# Substitutions in an antibody against a heme biosynthesis enzyme

The target is an enzyme of heme biosynthesis from Cytophagales, or possibly one domain of it. Its site is mostly helical and mixes charged and hydrophobic side chains.

Target sequence: MNTDRIRQLEKFIEDDPNDPFPKYALALEHLQENKEKSAQLFEELLKNHSKYIGTYYHAAALYSELGDRKRAEQIYLAGIEIATELNEAHALKELRSAYMNFQFEE

Starting antibody Fv: VH: QVQLVQSGAEVKKPGASVKVSCKASGYTFPVPTAHWVRQAPGQGLEWMGWILYKSGDTNYAQKVQGRVTMTADTSTSTAYMDLRSLRSDDTAVYYCARRNYVSLGLVWGQGTTVTVSS VL: DIVMTQTPLSLSVTPGQPASISCKSSQSLLDDDDDLFRYWYLQKPGQPPQLLIYELSNRASGVPDRFSGSGSGTDFTLKISRVEAEDVGIYYCMQSVQTPYTFGQGTKVEIK

Predicted complex (target, then binder):
Amino acid sequence: MNTDRIRQLEKFIEDDPNDPFPKYALALEHLQENKEKSAQLFEELLKNHSKYIGTYYHAAALYSELGDRKRAEQIYLAGIEIATELNEAHALKELRSAYMNFQFEE
Amino acid sequence: QVQLVQSGAEVKKPGASVKVSCKASGYTFPVPTAHWVRQAPGQGLEWMGWILYKSGDTNYAQKVQGRVTMTADTSTSTAYMDLRSLRSDDTAVYYCARRNYVSLGLVWGQGTTVTVSS
Amino acid sequence: DIVMTQTPLSLSVTPGQPASISCKSSQSLLDDDDDLFRYWYLQKPGQPPQLLIYELSNRASGVPDRFSGSGSGTDFTLKISRVEAEDVGIYYCMQSVQTPYTFGQGTKVEIK
């Protein structure tokens, strides 16, 4: 869909592989049309950039949409705990609300 | 259902180091964080810091900064607290803890008594 | 550091009577997003602390309804409507709004 933006983000990743932001943005660009690529990028962020708090909401939501409820729950719960310790109040509130909605969907 | 089981009591001389372990067991892993809190005899509770298991990132209370190292082994679900250059006022029960995800309150291990005496 | 000050530091209570413990923080613990990182713990003799109250007023699982929490701004209170023998121990308030996380000095509750 946004092929020019995807190429730009891929170049940013090549230039600085330790920056989580371009990987996160790239995962969001793939959310609708390449969910497997998006999940792969989110898993790298969860592994190598566990403090990048924006990842947890979107990764958990994606796995819930894909039907992997165990992985979705693990990511929500990890994000809630990490957001608490990092004083990420907005992310914490968003994650707790999303996790509650996730539990209702079943 | 998750339990925190700590290593046994330690007796140390001033100037030595102590390393306390805390193994998380039960359901729900990986555990994302561990906390350490100590309590001197007859005294209140003093938070020492936390560690993120995966990244190894830490946040230490200023009072113990420079003398404490917290580490974790995700493969064994075990957190460690190493306190160096021990003094007699480090005599305390050392607790590990983690947050409950519903309440966000601490769930505590059984405690490890560390006695520092000459 | 946020200093948490409990009053009283010791209570001797006749069984069946109420008890009230106050905790004051050195600065406001309210946030703009209704974030309530304030807790009460009970440490029974020979045991680690156990959570009683979270988010100012919510009882932890298994905590009897004779325990209640309330507060605003810098002040929050734990009340026991009828103290029972099993309630003896040391009560601690705690904040985890910001590091270092801090506890009150503790309030020892005894039965007279």

Nothing here is measured: every structure and outcome is a computed prediction. Antibody residues are marked heavy or light, and unmarked residues belong to the target. Numbering is sequential along each chain. Each variant is made from, and compared with, the template, meaning the best design so far.

## Variant 1

Problem: What does heavy L52F do in CDR-H2?

Solution: The modelled interaction gets weaker, so the template stays. Leucine rests against target K51, whereas the phenylalanine variant cannot be placed reliably. A larger, rigid ring may fit this spot poorly.

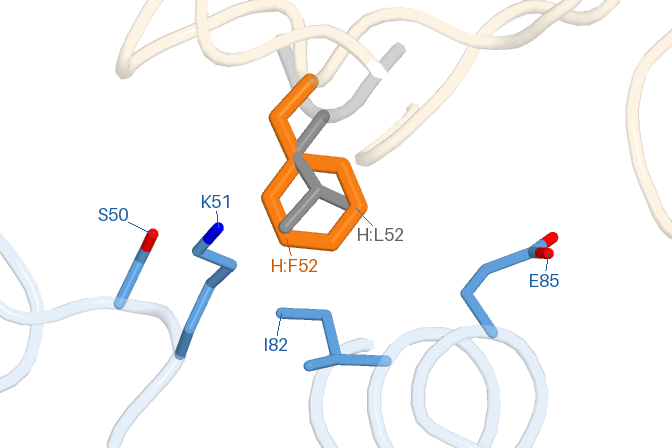
Heavy L52F with target S50, K51, I82 and E85, showing the old side chain in gray, the new in orange and target residues in blue. Each close-up shows one of several predicted models, with close polar atoms joined by dashes; some don't hold up in repeat predictions, and the text doesn't count them.

## Variant 2

Problem: How does light E55W, in CDR-L2, fare?

Solution: Computed binding goes down sharply, and the substitution is dropped. Glutamate forms a salt bridge with target R96. Tryptophan is bulky and neutral, which may explain why no dependable complex emerges.

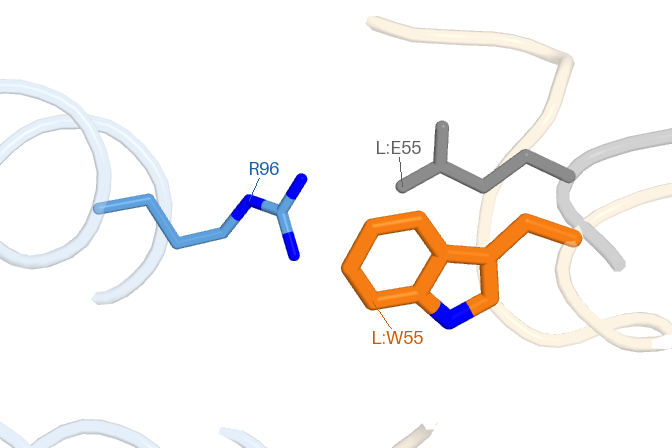
Light E55W with target R96.

## Variant 3

Problem: What follows from heavy F29L + heavy T33A in CDR-H1?

Solution: The predicted effect is negative, and neither is kept. Heavy F29 only grazes target Q74, while heavy T33 hydrogen-bonds to E81 and lies against E85. The variant's placement is uncertain. Losing the threonine hydroxyl is a plausible cause, but the two substitutions are not separated.

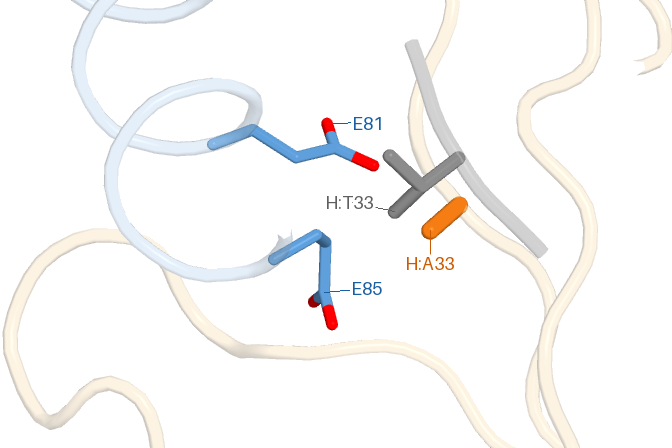
Heavy T33A with target E81 and E85.

## Variant 4

Problem: What is the effect of heavy P32S in CDR-H1?

Solution: The modelled interface improves, and this becomes the template. Proline contacts target E81 and I82. Serine contacts A78 and E81, and both its backbone and that of heavy T33 gain hydrogen bonds to E81. Unlike proline, serine has a backbone NH, and its small side chain may help seat the loop. The gain comes despite heavy K54 approaching the like-charged target R71.

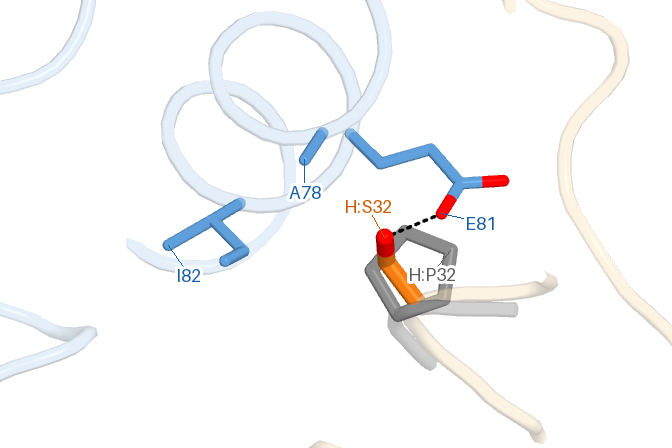
Heavy P32S with target A78, E81 and I82.

## Variant 5

Problem: What happens with heavy L104K + light D34Y, in CDR-H3 and CDR-L1?

Solution: The modelled interface deteriorates badly, so both are discarded. Heavy L104 nestles against target L92 and R96, and light D34 has no consistent partner. The variant finds no convincing position. Lysine would plausibly clash chemically with a hydrophobic leucine and a positive arginine, though the tyrosine may contribute.

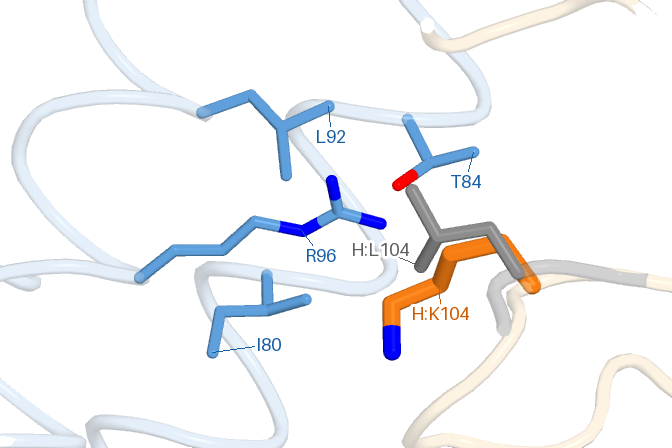
Heavy L104K with target I80, T84, L92 and R96.

## Variant 6

Problem: What does heavy V102Y do in CDR-H3?

Solution: Computed binding is essentially unchanged, and valine stays. Both residues hydrogen-bond to target R96 through the backbone, which probably makes the side chain less important. Contacts of heavy L52 with I82 and heavy L104 with R96 disappear without a clear net cost.

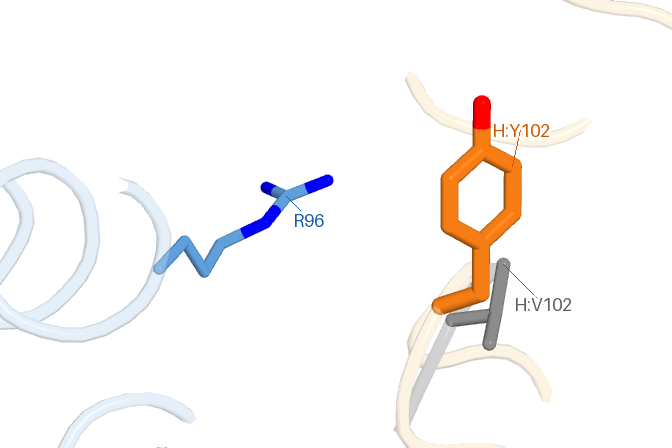
Heavy V102Y with target R96.

## Variant 7

Problem: How does heavy S32G, in CDR-H1, compare?

Solution: The modelled interaction gets weaker, so serine remains. Glycine merely brushes target E81, giving up the backbone hydrogen bond and the A78 contact. Heavy T33 also stops packing against E81. New contacts, heavy V31 with A78 and a hydrogen bond from heavy T33 to E85, do not compensate. An available NH thus seems insufficient, perhaps because glycine leaves the loop too flexible.

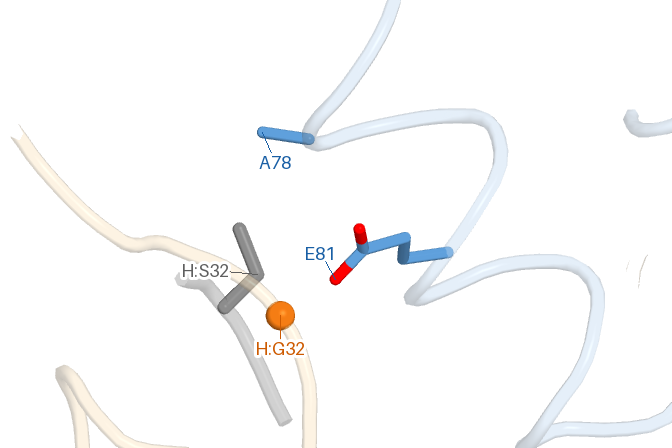
Heavy S32G with target A78 and E81.

## Variant 8

Problem: What results from heavy D57Y in CDR-H2?

Solution: The predicted effect is strongly negative, and the template holds. Aspartate lies against target K51 and forms a salt bridge with it. The tyrosine variant has no trustworthy arrangement, possibly because a neutral ring cannot replace that charge pair.

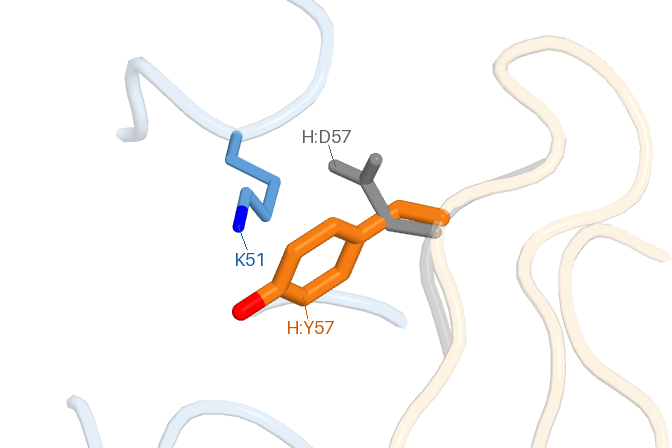
Heavy D57Y, laid onto the earlier design's pose, with target K51.

## Variant 9

Problem: What about heavy D57L + heavy R99P, in CDR-H2 and CDR-H3?

Solution: Computed binding goes far down, and neither is retained. The pair removes salt bridges to target K51 and E85, along with the arginine's packing against T84 and E85, and leaves the docking unresolved. Proline may also distort the loop, but each substitution's share is unknown.

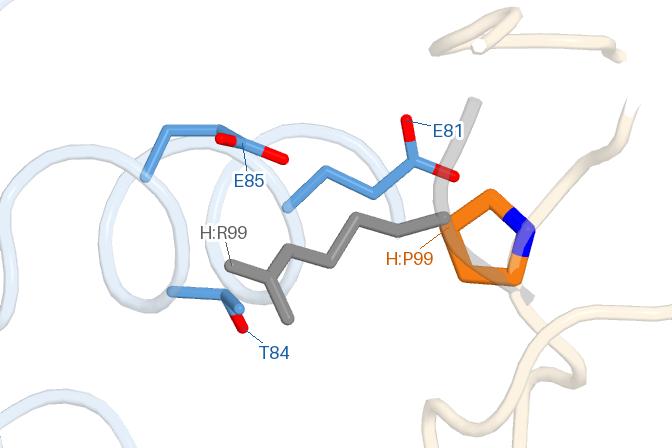
Heavy R99P with target E81, T84 and E85.

## Variant 10

Problem: How does heavy V102A + light E55G, in CDR-H3 and CDR-L2, turn out?

Solution: The modelled interaction gets much weaker, and both are dropped. Both original residues engage target R96, and the variant cannot be positioned with confidence. Alanine could in principle keep the backbone hydrogen bond, but glycine cannot keep the salt bridge. Variants 2 and 6 make light E55G the likelier cause, without proving it.

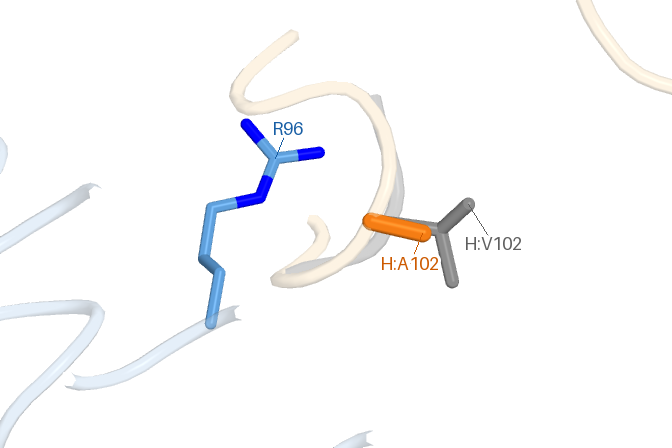
Heavy V102A with target R96.

## Variant 11

Problem: What does light D31Y + light L36F do in CDR-L1?

Solution: Computed binding goes up, and both enter the template. Light D31 has no lasting contact, whereas tyrosine reaches target N87 and A89 and hydrogen-bonds to N87. Light F36 lies against K93, as leucine does. The tyrosine's reach is a plausible explanation, though it is not tested alone.

Elsewhere, heavy W50 gains a hydrogen bond to E85, heavy L52 meets E85, and heavy K54 leaves R71 and touches S50. Heavy W50 loses its L86 contact, and light D33 its salt bridge to K93.

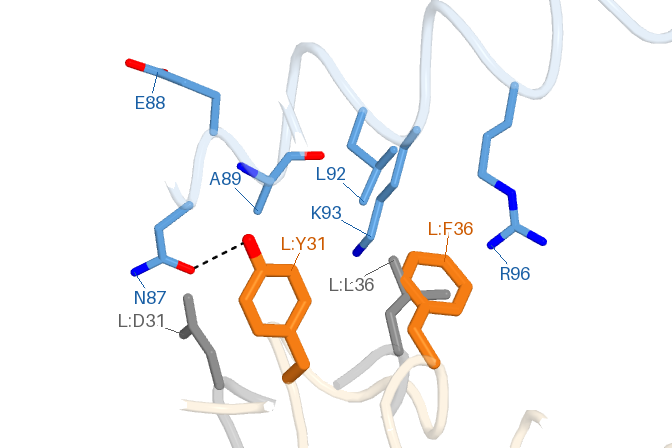
Light D31Y + light L36F with target N87, E88, A89, L92, K93 and R96.

## Variant 12

Problem: What follows from heavy S55D in CDR-H2?

Solution: The modelled interface deteriorates, so serine stays. Aspartate trades packing against target K51 for a hydrogen bond to S50, while heavy L52 loses touch with I82 and E85. The new bond apparently does not repay the lost packing.

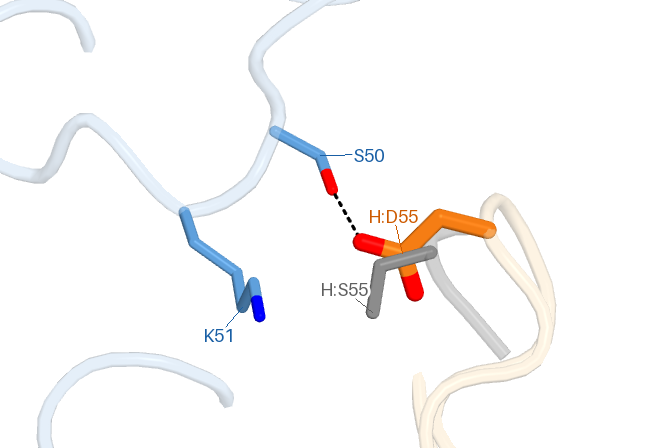
Heavy S55D with target S50 and K51.

## Variant 13

Problem: What happens with heavy P30I + light D35P, in CDR-H1 and CDR-L1?

Solution: Computed binding goes down steeply, and the pair is rejected. Heavy P30 sits against target Q74, while light D35 has no regular partner. No reliable complex is found for the variant. Removing one proline and adding another could reshape either loop.

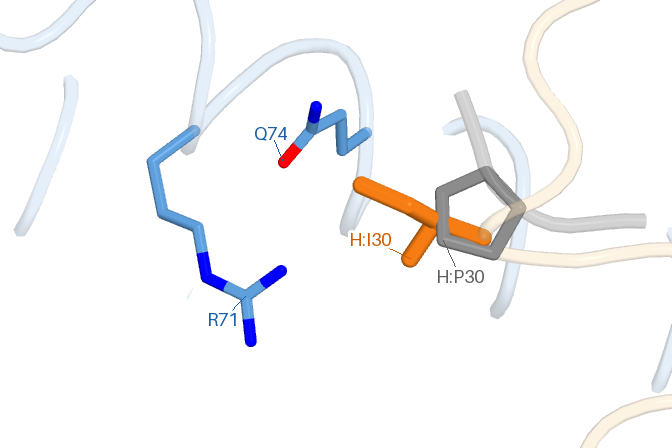
Heavy P30I with target R71 and Q74.

## Variant 14

Problem: How does light S96D, in CDR-L3, fare?

Solution: The predicted effect is large and negative, so the template stands. Serine makes no persistent target contact and the variant's placement is uncertain, so contacts do not explain this result.

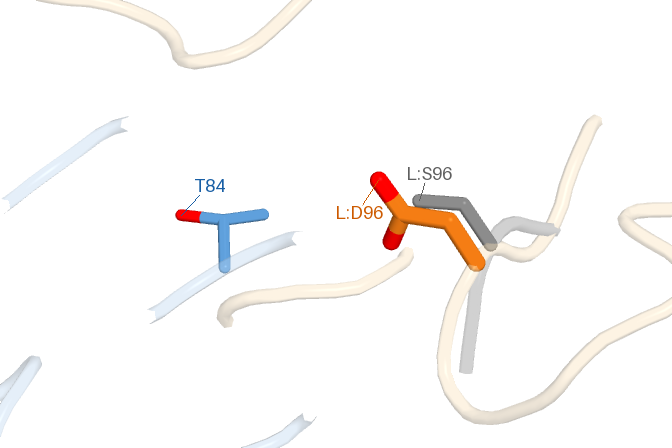
Light S96D with target T84.

## Variant 15

Problem: What is the effect of heavy W50S in CDR-H2?

Solution: The modelled interface deteriorates greatly, and tryptophan is retained. Its ring both covers and hydrogen-bonds to target E85. Serine is probably too short for either role, and the variant settles into no clear orientation.

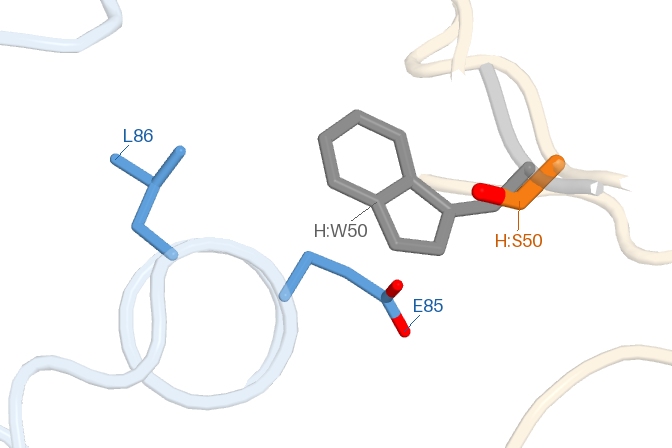
Heavy W50S with target E85 and L86.

## Variant 16

Problem: What results from heavy F29T + light D33G, in CDR-H1 and CDR-L1?

Solution: The modelled interaction gets stronger, and both are carried forward. Threonine touches target Q74 and L77, just as phenylalanine does in the template. Light position 33 has no stable contact before or after, and heavy L104 loses its contact with L92. These contacts do not explain the gain, and neither substitution can be credited alone.

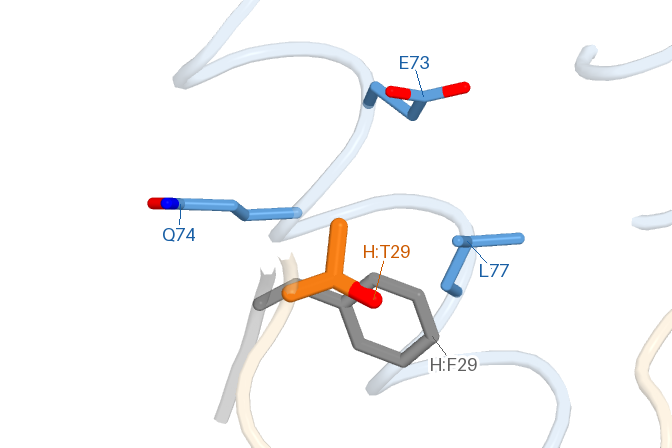
Heavy F29T with target E73, Q74 and L77.

## What this target wants

The best design overall is variant 16: VH: QVQLVQSGAEVKKPGASVKVSCKASGYTTPVSTAHWVRQAPGQGLEWMGWILYKSGDTNYAQKVQGRVTMTADTSTSTAYMDLRSLRSDDTAVYYCARRNYVSLGLVWGQGTTVTVSS VL: DIVMTQTPLSLSVTPGQPASISCKSSQSLLYDGDDFFRYWYLQKPGQPPQLLIYELSNRASGVPDRFSGSGSGTDFTLKISRVEAEDVGIYYCMQSVQTPYTFGQGTKVEIK

It carries heavy F29T + heavy P32S + light D31Y + light D33G + light L36F. Its modelled interaction is far stronger than that of the starting design, and its interface is predicted with moderate confidence.

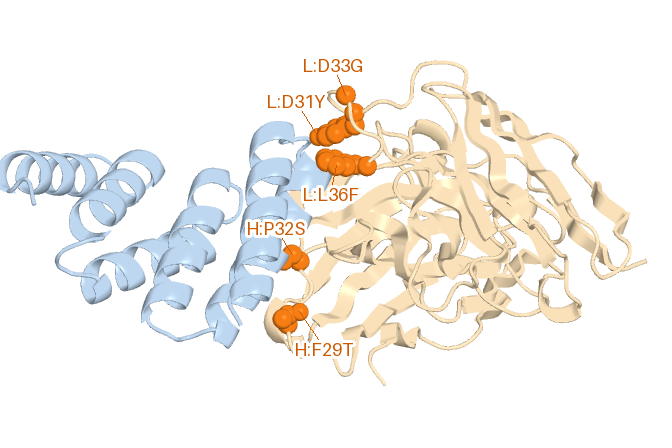
The final complex, with the target pale blue, the antibody pale orange and side chains that differ from the start as orange spheres.

The predictions favor complementary charges: acidic heavy D57 and light E55 for target K51 and R96, and basic heavy R98 and heavy R99 for E81 and E85. Light D32 and light D34 also pair with K93. Of these, only heavy D57 and light E55 are tested alone. Target E85 additionally takes hydrogen bonds from the rings of heavy H35, heavy W50 and light Y101.

Beside target E81, the predictions favor serine over proline or glycine at heavy 32, next to the hydrogen-bonding heavy T33. Near K51, they prefer leucine to phenylalanine at heavy 52 and serine to aspartate at heavy 55. Aromatic residues at light 31 and light 36, facing N87, A89 and K93, are favored as a pair, as are heavy T29 and light G33. Heavy 102 accepts valine or tyrosine.

The predictions argue against removing the salt bridges to K51 and R96, shrinking heavy W50 to serine or placing aspartate at light 96. Lysine at heavy 104 and proline changes at heavy 30, heavy 99 and light 35 also look risky, although that evidence comes only from paired substitutions.